# Tuning an antibody against a bacterial cupin protein

The target was a bacterial cupin domain-containing protein: MTGDRFDRVNINDAVRSPTCAHGGFGTIEFARLLDHDDVDGECNFVDLAVVPPGASIGRHRHGPDEEEYYLVLDGSGTMRRDGVEFRVRAGDLIRNAPRGEHALDNDGDTPIRLFVFEVRVTPAAAAQ

The starting binder was an antibody Fv: VH: QVQLVQSGAEVKKPGSSVKVSCEASGVNVKYLIISWVRQAPGQGLEWMGGIIDHYDSPNYAQKFQGRVTITADGLTSTVYMELSRLRSEDTAVYFCARGPIPLRYLTKARAIWGQGTMVTVSA VL: DIQMTQSPSSLSASVGDRVTITCRASQSISEYLNWYQQKPGKAPSLLIFSADFLKSGVPSRFSGSGSGTDFTLTISSLQPEDFATYYCQQNYKLPYTFGQGTKVEIK

A model of the two together, with the target as the first chain:
Amino acid sequence: MTGDRFDRVNINDAVRSPTCAHGGFGTIEFARLLDHDDVDGECNFVDLAVVPPGASIGRHRHGPDEEEYYLVLDGSGTMRRDGVEFRVRAGDLIRNAPRGEHALDNDGDTPIRLFVFEVRVTPAAAAQ
Amino acid sequence: QVQLVQSGAEVKKPGSSVKVSCEASGVNVKYLIISWVRQAPGQGLEWMGGIIDHYDSPNYAQKFQGRVTITADGLTSTVYMELSRLRSEDTAVYFCARGPIPLRYLTKARAIWGQGTMVTVSA
Amino acid sequence: DIQMTQSPSSLSASVGDRVTITCRASQSISEYLNWYQQKPGKAPSLLIFSADFLKSGVPSRFSGSGSGTDFTLTISSLQPEDFATYYCQQNYKLPYTFGQGTKVEIK
């Protein structure tokens, strides 16, 4: 009757499965935490991705209505985005813009843990 | 309303291939994880494989490895399952589905199934 | 592959009966078990996910329990619309295998 109800999830409890992401090296450990049917807003999905040493998320391009964010929870690696290479580390928030191309390599010796979500660019925002 | 609508029934000869389509409406298929499940007449459900379209990552049950190909086309919001070298025991209803996400504390987990496609393999 | 074994394969029951169906996994699947209902000529319909979470809109007479390897679906008071085949499915580890099914028939 009384008491707090919290809609909370610990992403460390999510079951992950091996996934070859965009033709990259090796496999990543992937969990879809929420998909588009699970949310009321303009969020396409929310994922956890764990990229082991030597594995990668392969090079790929987003659609014109897709805006994706990587939050690096742990680890470090090399990201390539639109011809530019840069290092990423824990705490980095990275925007993968609509129509952009990117890849992520784990060239280190510890896993990269990513929280990933993608939002849909609305018609009014797309017109800008 | 998210819906999965499949292509119509097919009659095939042994040794041929079949390609069944599954079109998502209400949401583009590229934002879903789609599985294929078949059911032979009078038999149970059998998981064949699936695809995470966002990562272009198909996965197949060992029994079907080498005979099944699952692909997706975000432009038409459609997933395809192709099964090759058909045998009479491949006669079944083939379903596409988005299953529940295994994360326990979600408020809206749903399973969404296509209507099924009967594939009959006979000489 | 994780084998899913349902018991019984079929049962006969009357309206109002309590029905219990069990599902056993060949290795631990934690709580990652779904229960489906299927009527002839139709696609399966989800009843319960994550072992004991009742899908929205499913009557409260359905309940699930268990974790690890042993799971149970209970119908507390069988109704005419509940005569169907019931399947468990694990979604812990690929391939996401189903049990063989339990047919619930009118006595």
């Amino acid at each position: 009757m009384t008491g707090d109800r919290f809609d909370r999830v610990n992403i460390n409890d999510a079951v992950r499965s091996p996934t070859c992401a965009h033709g990259g090296f090796g496999t990543i450990e992937f969990a879809r935490l929420l998909d588009h049917d699970d949310v009321d807003g303009e969020c396409n999905f929310v994922d956890l991705a764990v990229v082991p040493p030597g594995a990668s998320i392969g090079r790929h391009r987003h659609g014109p209505d897709e805006e994706e964010y990587y939050l690096v929870l742990d680890g470090s690696g090399t990201m390539r985005r639109d011809g530019v290479e840069f290092r990423v580390r824990a705490g980095d928030l990275i925007r993968n813009a609509p129509r952009g191309e990117h890849a992520l390599d784990n060239d280190g010796d510890t896993p990269i843990r990513l929280f990933v979500f993608e939002v849909r660019v609305t018609p009014a925002a797309a017109a800008q | 309303q998210v819906q999965l609508v499949q292509s119509g029934a097919e009659v095939k000869k042994p040794g041929s291939s079949v390609k069944v389509s599954c079109e998502a409406s209400g949401v583009n298929v590229k934002y879903l994880i789609i599985s294929w499940v078949r059911q032979a007449p009078g038999q149970g459900l059998e998981w064949m494989g699936g695809i995470i379209d966002h990562y272009d990552s198909p996965n197949y049950a060992q029994k079907f490895q080498g005979r099944v190909t699952i692909t997706a086309d975000g432009l038409t919001s459609t997933v395809y399952m192709e099964l090759s070298r058909l045998r009479s025991e491949d006669t079944a209803v083939y379903f596409c589905a988005r299953g529940p996400i295994p994360l326990r504390y979600l408020t809206k987990a749903r399973a969404i199934w296509g209507q099924g496609t009967m594939v009959t393999v006979s000489a | 592959d994780i084998q899913m074994t349902q018991s019984p394969s079929s049962l006969s029951a009357s309206v109002g009966d309590r029905v219990t169906i069990t599902c056993r996994a060949s290795q631990s699947i934690s709580e990652y078990l779904n229960w489906y209902q299927q009527k002839p000529g139709k696609a399966p319909s989800l009843l319960i996910f994550s072992a004991d979470f009742l899908k929205s809109g499913v009557p409260s007479r359905f309940s699930g329990s268990g974790s690890g390897t042993d799971f149970t679906l209970t119908i507390s008071s069988l109704q005419p619309e509940d005569f169907a085949t019931y399947y468990c499915q694990q979604n812990y580890k690929l391939p996401y295998t189903f049990g063989q099914g339990t047919k619930v028939e009118i006595k």

The site ran across target strands carrying F30, R32, L34 and F45, an acidic helix around D37, and loops including C20 to H22. The heavy-chain CDR loops covered most of it, while the light chain sat near target V15.

Everything we will see, structures and binding outcomes alike, was computed rather than measured. Residues are numbered sequentially along each chain.

## 1. Heavy-chain I52V/P58T

With I52V/P58T, predicted affinity rose. In CDR-H2, the smaller valine still rested on target F30, and position 58 made no lasting contact before or after. Nearby, heavy-chain Y55 gained a hydrogen bond to target D47, so the loop may have settled more favorably. Both mutations were carried forward.

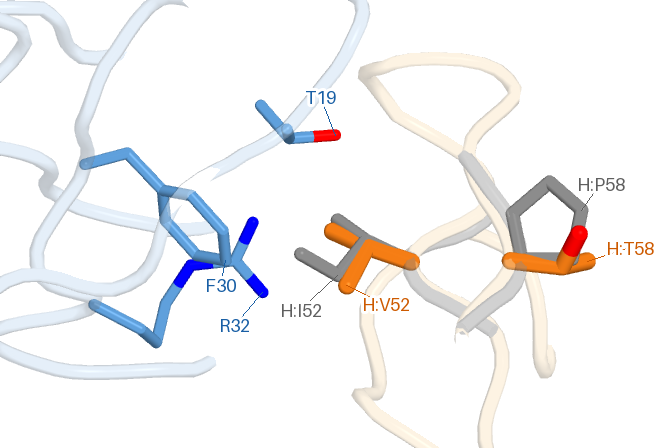
Heavy-chain I52V/P58T near target T19, F30 and R32, with old side chains gray, new ones orange and target residues blue. Dashes in these pictures mark polar contacts in a single prediction; some don't hold up in repeat predictions, and the text doesn't count them.

## 2. Heavy-chain Y31E/L106I

Adding Y31E/L106I was expected to make binding about the same. In CDR-H1, Y31 had touched target H36, N44 and F45 and hydrogen-bonded to E66. Glutamate kept only N44 but added a backbone hydrogen bond to target R32. In CDR-H3, I106 retained target V9 and L34. Gains perhaps offset losses, and the candidate was set aside.

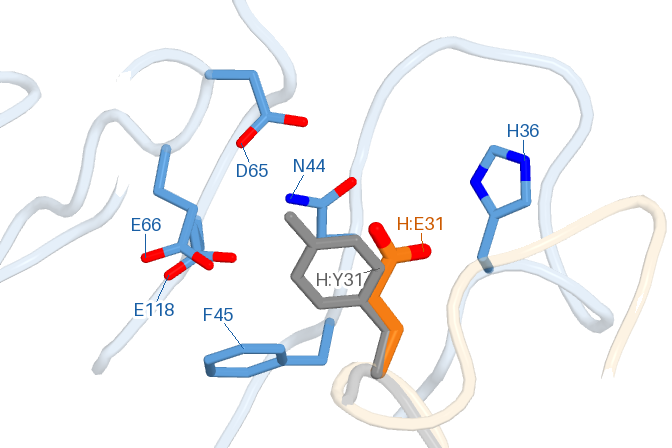
Heavy-chain Y31E near target H36, N44, F45 and E66.

## 3. Heavy-chain Y31R/I33W

With Y31R/I33W made, the antibody was predicted to bind far worse. The complex could not be modelled reliably, leaving no new contacts to read. I33 had nestled against target F30 and R32, where tryptophan may be too bulky, though the arginine could also be responsible.

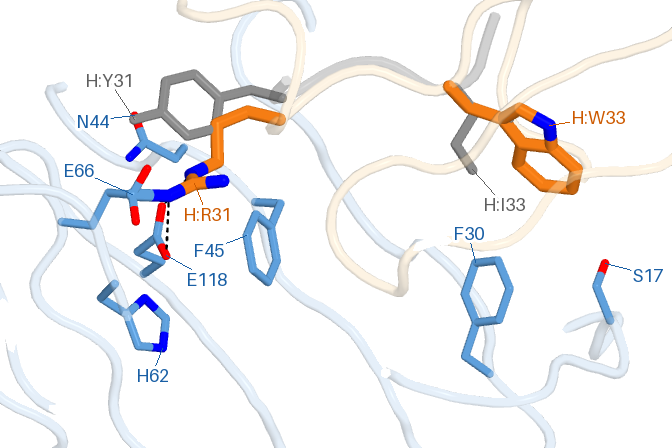
Heavy-chain Y31R/I33W near target F30, N44, F45 and E66.

## 4. Heavy-chain D56G/R110L

Per the model, D56G/R110L probably impaired recognition severely. Again, no trustworthy binding arrangement emerged. Glycine removed a side chain that had leaned on target H22, and leucine could not replace the salt bridge from R110 to target D37. Either loss might have mattered.

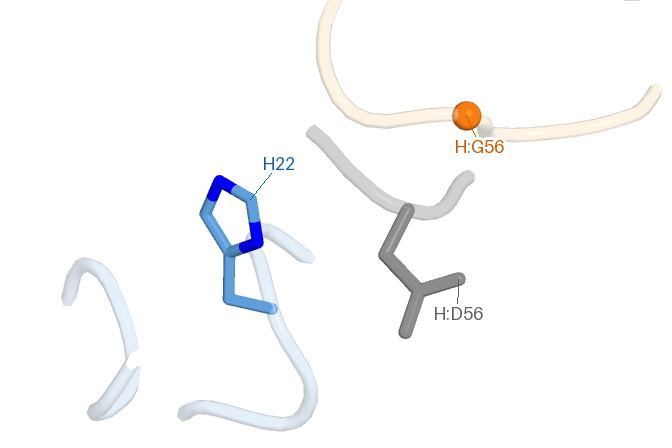
Heavy-chain D56G beside target H22.

## 5. Heavy-chain Y31P/Y55F

Relative to the best design so far, Y31P/Y55F seemed to disfavor the predicted complex. Notice what phenylalanine preserved: the ring's contacts with target T19, A21, I28 and F30. Lacking a hydroxyl, however, it lost the bond to D47. Proline at 31 touched only target F45 and gave up E66. Losing these hydrogen bonds to acids plausibly contributed.

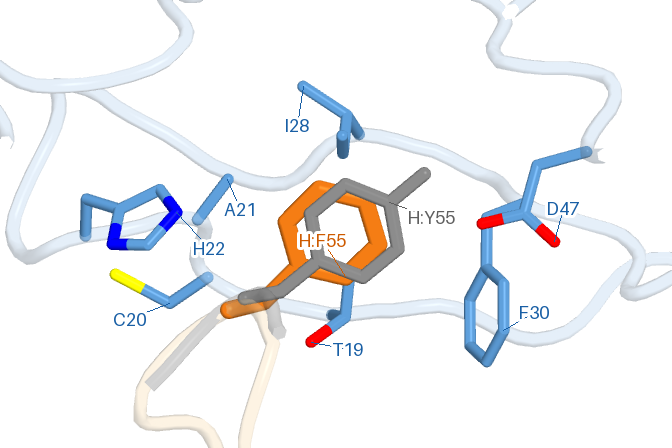
Heavy-chain Y55F among target T19, A21, I28, F30 and D47.

## 6. Heavy-chain K30E/I33L/R104N

With K30E/I33L/R104N, computed affinity fell. K30 had formed a salt bridge with target E66, and glutamate put a negative charge beside that acid, a likely source of repulsion. Leucine at 33 kept target R32 but lost F30. Position 104, previously without a lasting contact, only brushed the target.

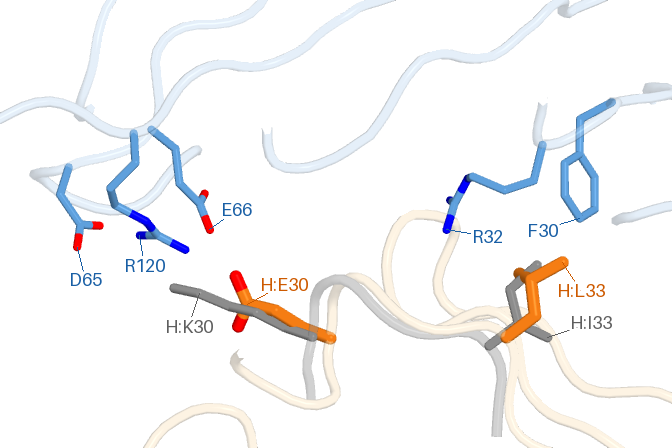
Heavy-chain K30E/I33L near target F30, R32 and E66.

## 7. Heavy-chain Y55P/D56E

Adding Y55P/D56E was expected to weaken binding. Proline kept the backbone hydrogen bond with target H22 and still touched A21 and F30, but lost T19, I28 and D47. E56 lay against H22 as aspartate had, so I would suspect the missing tyrosine more.

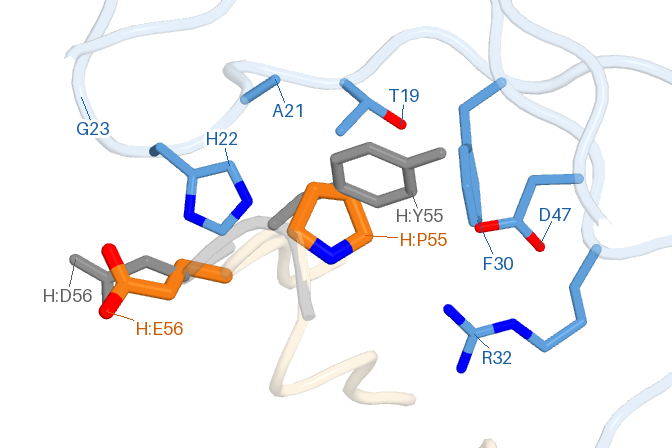
Heavy-chain Y55P/D56E near target T19, A21, H22, F30 and D47.

## 8. Heavy-chain L106F and light-chain Y96I

With heavy-chain L106F and light-chain Y96I made, the antibody was predicted to bind much worse. F106 kept target D7, V9 and L34 and added R8, while light-chain I96 lost the tyrosine's hydrogen bond to target S17. Elsewhere, heavy-chain I33 left target F30, and Y55 left T19 and A21. The disturbance apparently spread across the interface.

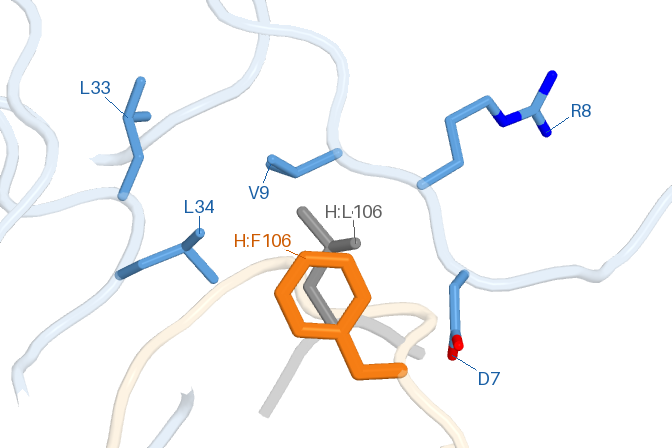
Heavy-chain L106F near target D7, R8, V9 and L34.

## 9. Heavy-chain I101P/L103Q and light-chain F53I

Per the model, heavy-chain I101P/L103Q with light-chain F53I probably enhanced recognition. Yet all three positions shed contacts. I101 had covered target R32, L34 and D35, whereas proline merely grazed D38. Q103 left target A14 and L33, and light-chain I53 left target R5.

So where might the gain have come from? Heavy-chain P102 now met target V15, and Y105 lay against target L33 and hydrogen-bonded to its backbone. This suggests a better-seated CDR-H3, perhaps stiffened by the new proline. All three mutations were carried forward.

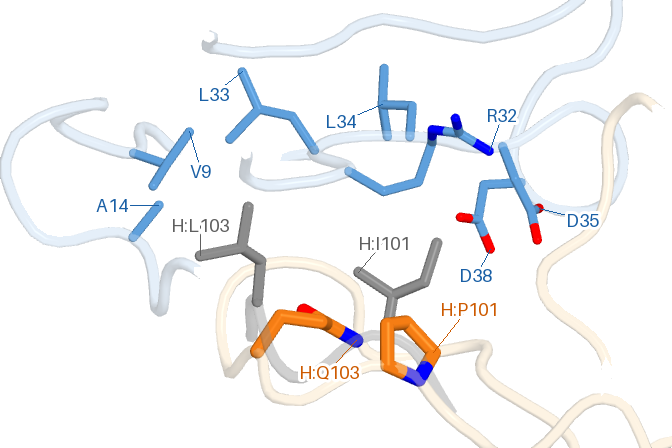
Heavy-chain I101P/L103Q near target A14, R32, L33, L34, D35 and D38.

## 10. Heavy-chain V27F/I33V/Y55V

Against the updated best design so far, V27F/I33V/Y55V seemed to strongly disfavor the modelled complex. F27 lost target H36, V33 lost F30 and R32, and V55 retained only its backbone bond with H22. Heavy-chain V52 also came off target F30. The smaller side chains probably left that aromatic ring poorly covered.

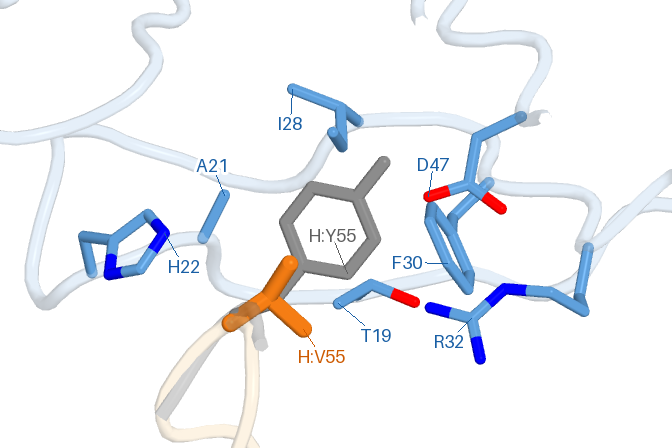
Heavy-chain Y55V near target T19, A21, H22, F30 and D47.

## 11. Heavy-chain L32F/R98T

With L32F/R98T, predicted affinity dropped. R98, at the base of CDR-H3, had formed salt bridges with target D35, D37 and D38, and short, neutral threonine engaged none of them. F32 gained contact with target H36 and D37, which apparently could not make up for the lost charge pairing.

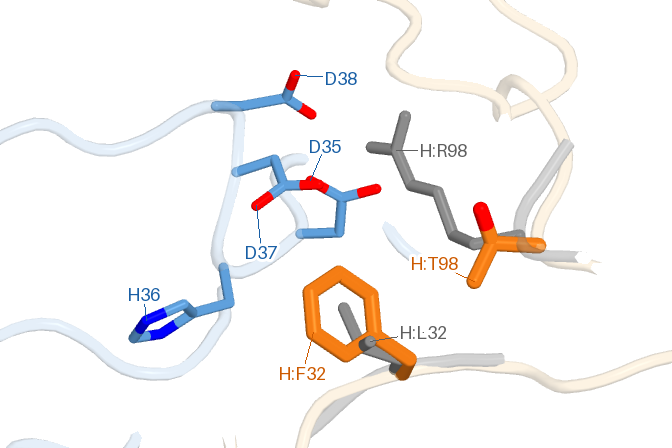
Heavy-chain L32F/R98T beside target D35, H36, D37 and D38.

## 12. Heavy-chain Y31V/Y55A

Adding Y31V/Y55A was expected to loosen binding. V31 touched target H36 and N44 and bonded through its backbone to R32, but lost the tyrosine's hydrogen bonds to N44 and E66. A55 kept only the backbone link with target H22. Since candidate 2 tolerated a change at 31, position 55 was the likelier cause.

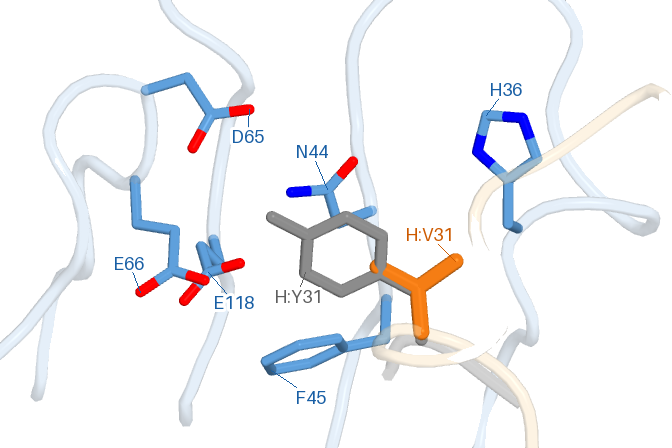
Heavy-chain Y31V near target H36, N44, F45 and E66.

## 13. Heavy-chain I33Y/R110K

With I33Y/R110K made, the antibody was predicted to bind far worse. Lysine preserved the salt bridge to target D37, while tyrosine at 33 lost both F30 and R32. That points toward a poor fit at 33, although neither mutation was tested alone.

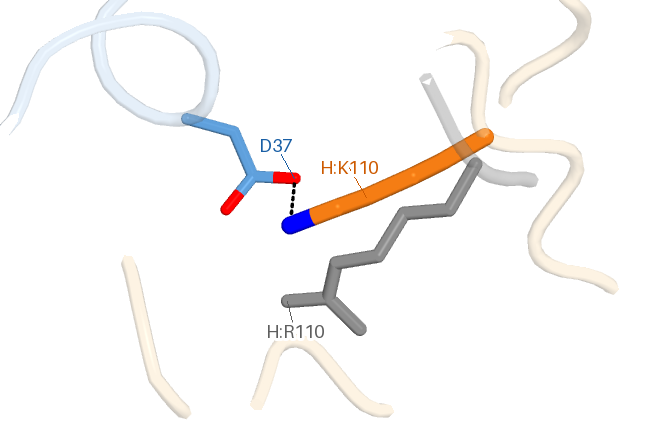
Heavy-chain R110K beside target D37.

## 14. Heavy-chain L32Q/G99L

Per the model, L32Q/G99L probably improved recognition. L32 had skimmed target D35, and glutamine lightly touched R32, D35 and H36, polar surroundings that may suit an amide. Position 99 had no lasting target contact either way. Heavy-chain Y31 and S57 gained hydrogen bonds to target R32 and C20, but other contacts disappeared, so the explanation remains incomplete. Both mutations were carried forward.

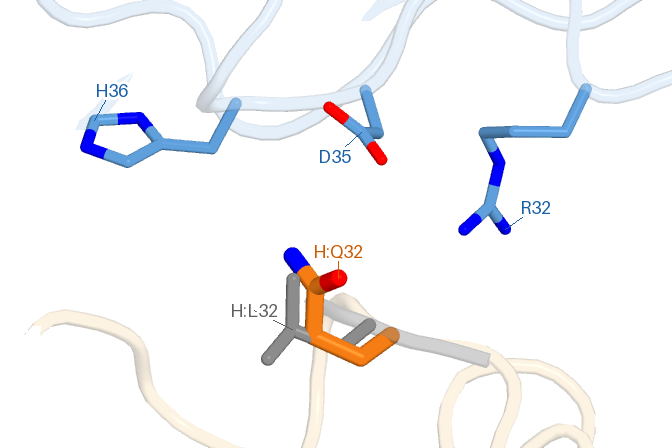
Heavy-chain L32Q near target R32, D35 and H36.

## 15. Heavy-chain Y31V/S57V/P102V

Relative to the best design so far, Y31V/S57V/P102V seemed to heavily disfavor the predicted complex. V31 lost target F45 and E66. V57 touched target T19 but lacked the serine's hydrogen bonds to T19 and the C20 backbone, while V102 still met V15. The antibody shifted on the target, possibly because those polar anchors were gone.

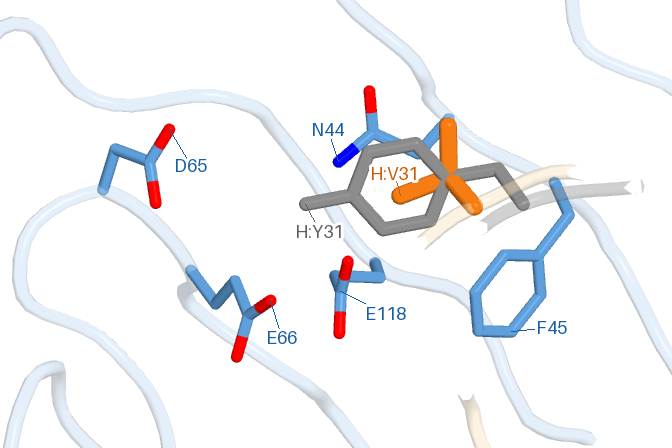
Heavy-chain Y31V near target N44, F45 and E66.

## What this target wants

The best design overall was candidate 14, with heavy-chain L32Q/I52V/P58T/G99L/I101P/L103Q and light-chain F53I, predicted to bind far better than the start.

Its sequence was: VH: QVQLVQSGAEVKKPGSSVKVSCEASGVNVKYQIISWVRQAPGQGLEWMGGIVDHYDSTNYAQKFQGRVTITADGLTSTVYMELSRLRSEDTAVYFCARLPPPQRYLTKARAIWGQGTMVTVSA VL: DIQMTQSPSSLSASVGDRVTITCRASQSISEYLNWYQQKPGKAPSLLIFSADILKSGVPSRFSGSGSGTDFTLTISSLQPEDFATYYCQQNYKLPYTFGQGTKVEIK

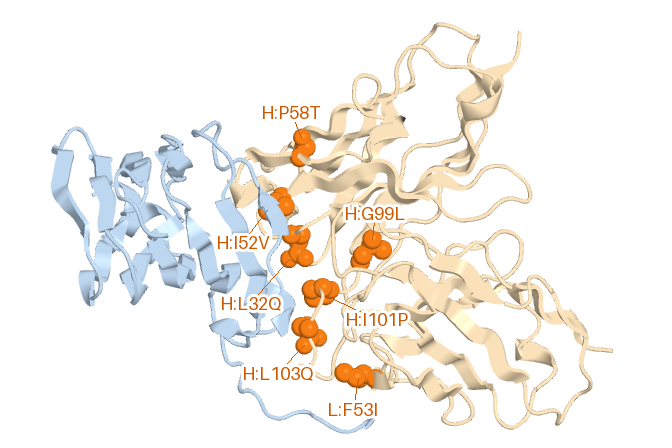
The whole final complex, with the target pale blue, the binder pale orange and side chains that differ from the start as orange spheres.

Mutations always came in groups, so the lessons for single positions are inferences. The predictions favored covering target F30 with heavy-chain I33, V52 and Y55. Tyrosine at 55 offered both a ring for packing and a hydroxyl for target D47. Every candidate that replaced I33 or Y55 fared worse.

Around that center, they favored positive charges facing the target's acids: heavy-chain K30 at E66, and R98 and R110 at D37 and D38. Hydrogen bonds ran from heavy-chain H54 to target E68, S57 to T19 and C20, and the more negotiable Y31 to E66. In CDR-H3, P102, Y105 and L106 supplied nonpolar surface for target V15, L33 and L34.

The predictions argued against resizing heavy-chain position 33, trimming 55, putting an acid at 30 or removing the charge at 98. They favored keeping these anchors and varying their neighbors, where gains came even without added direct contact.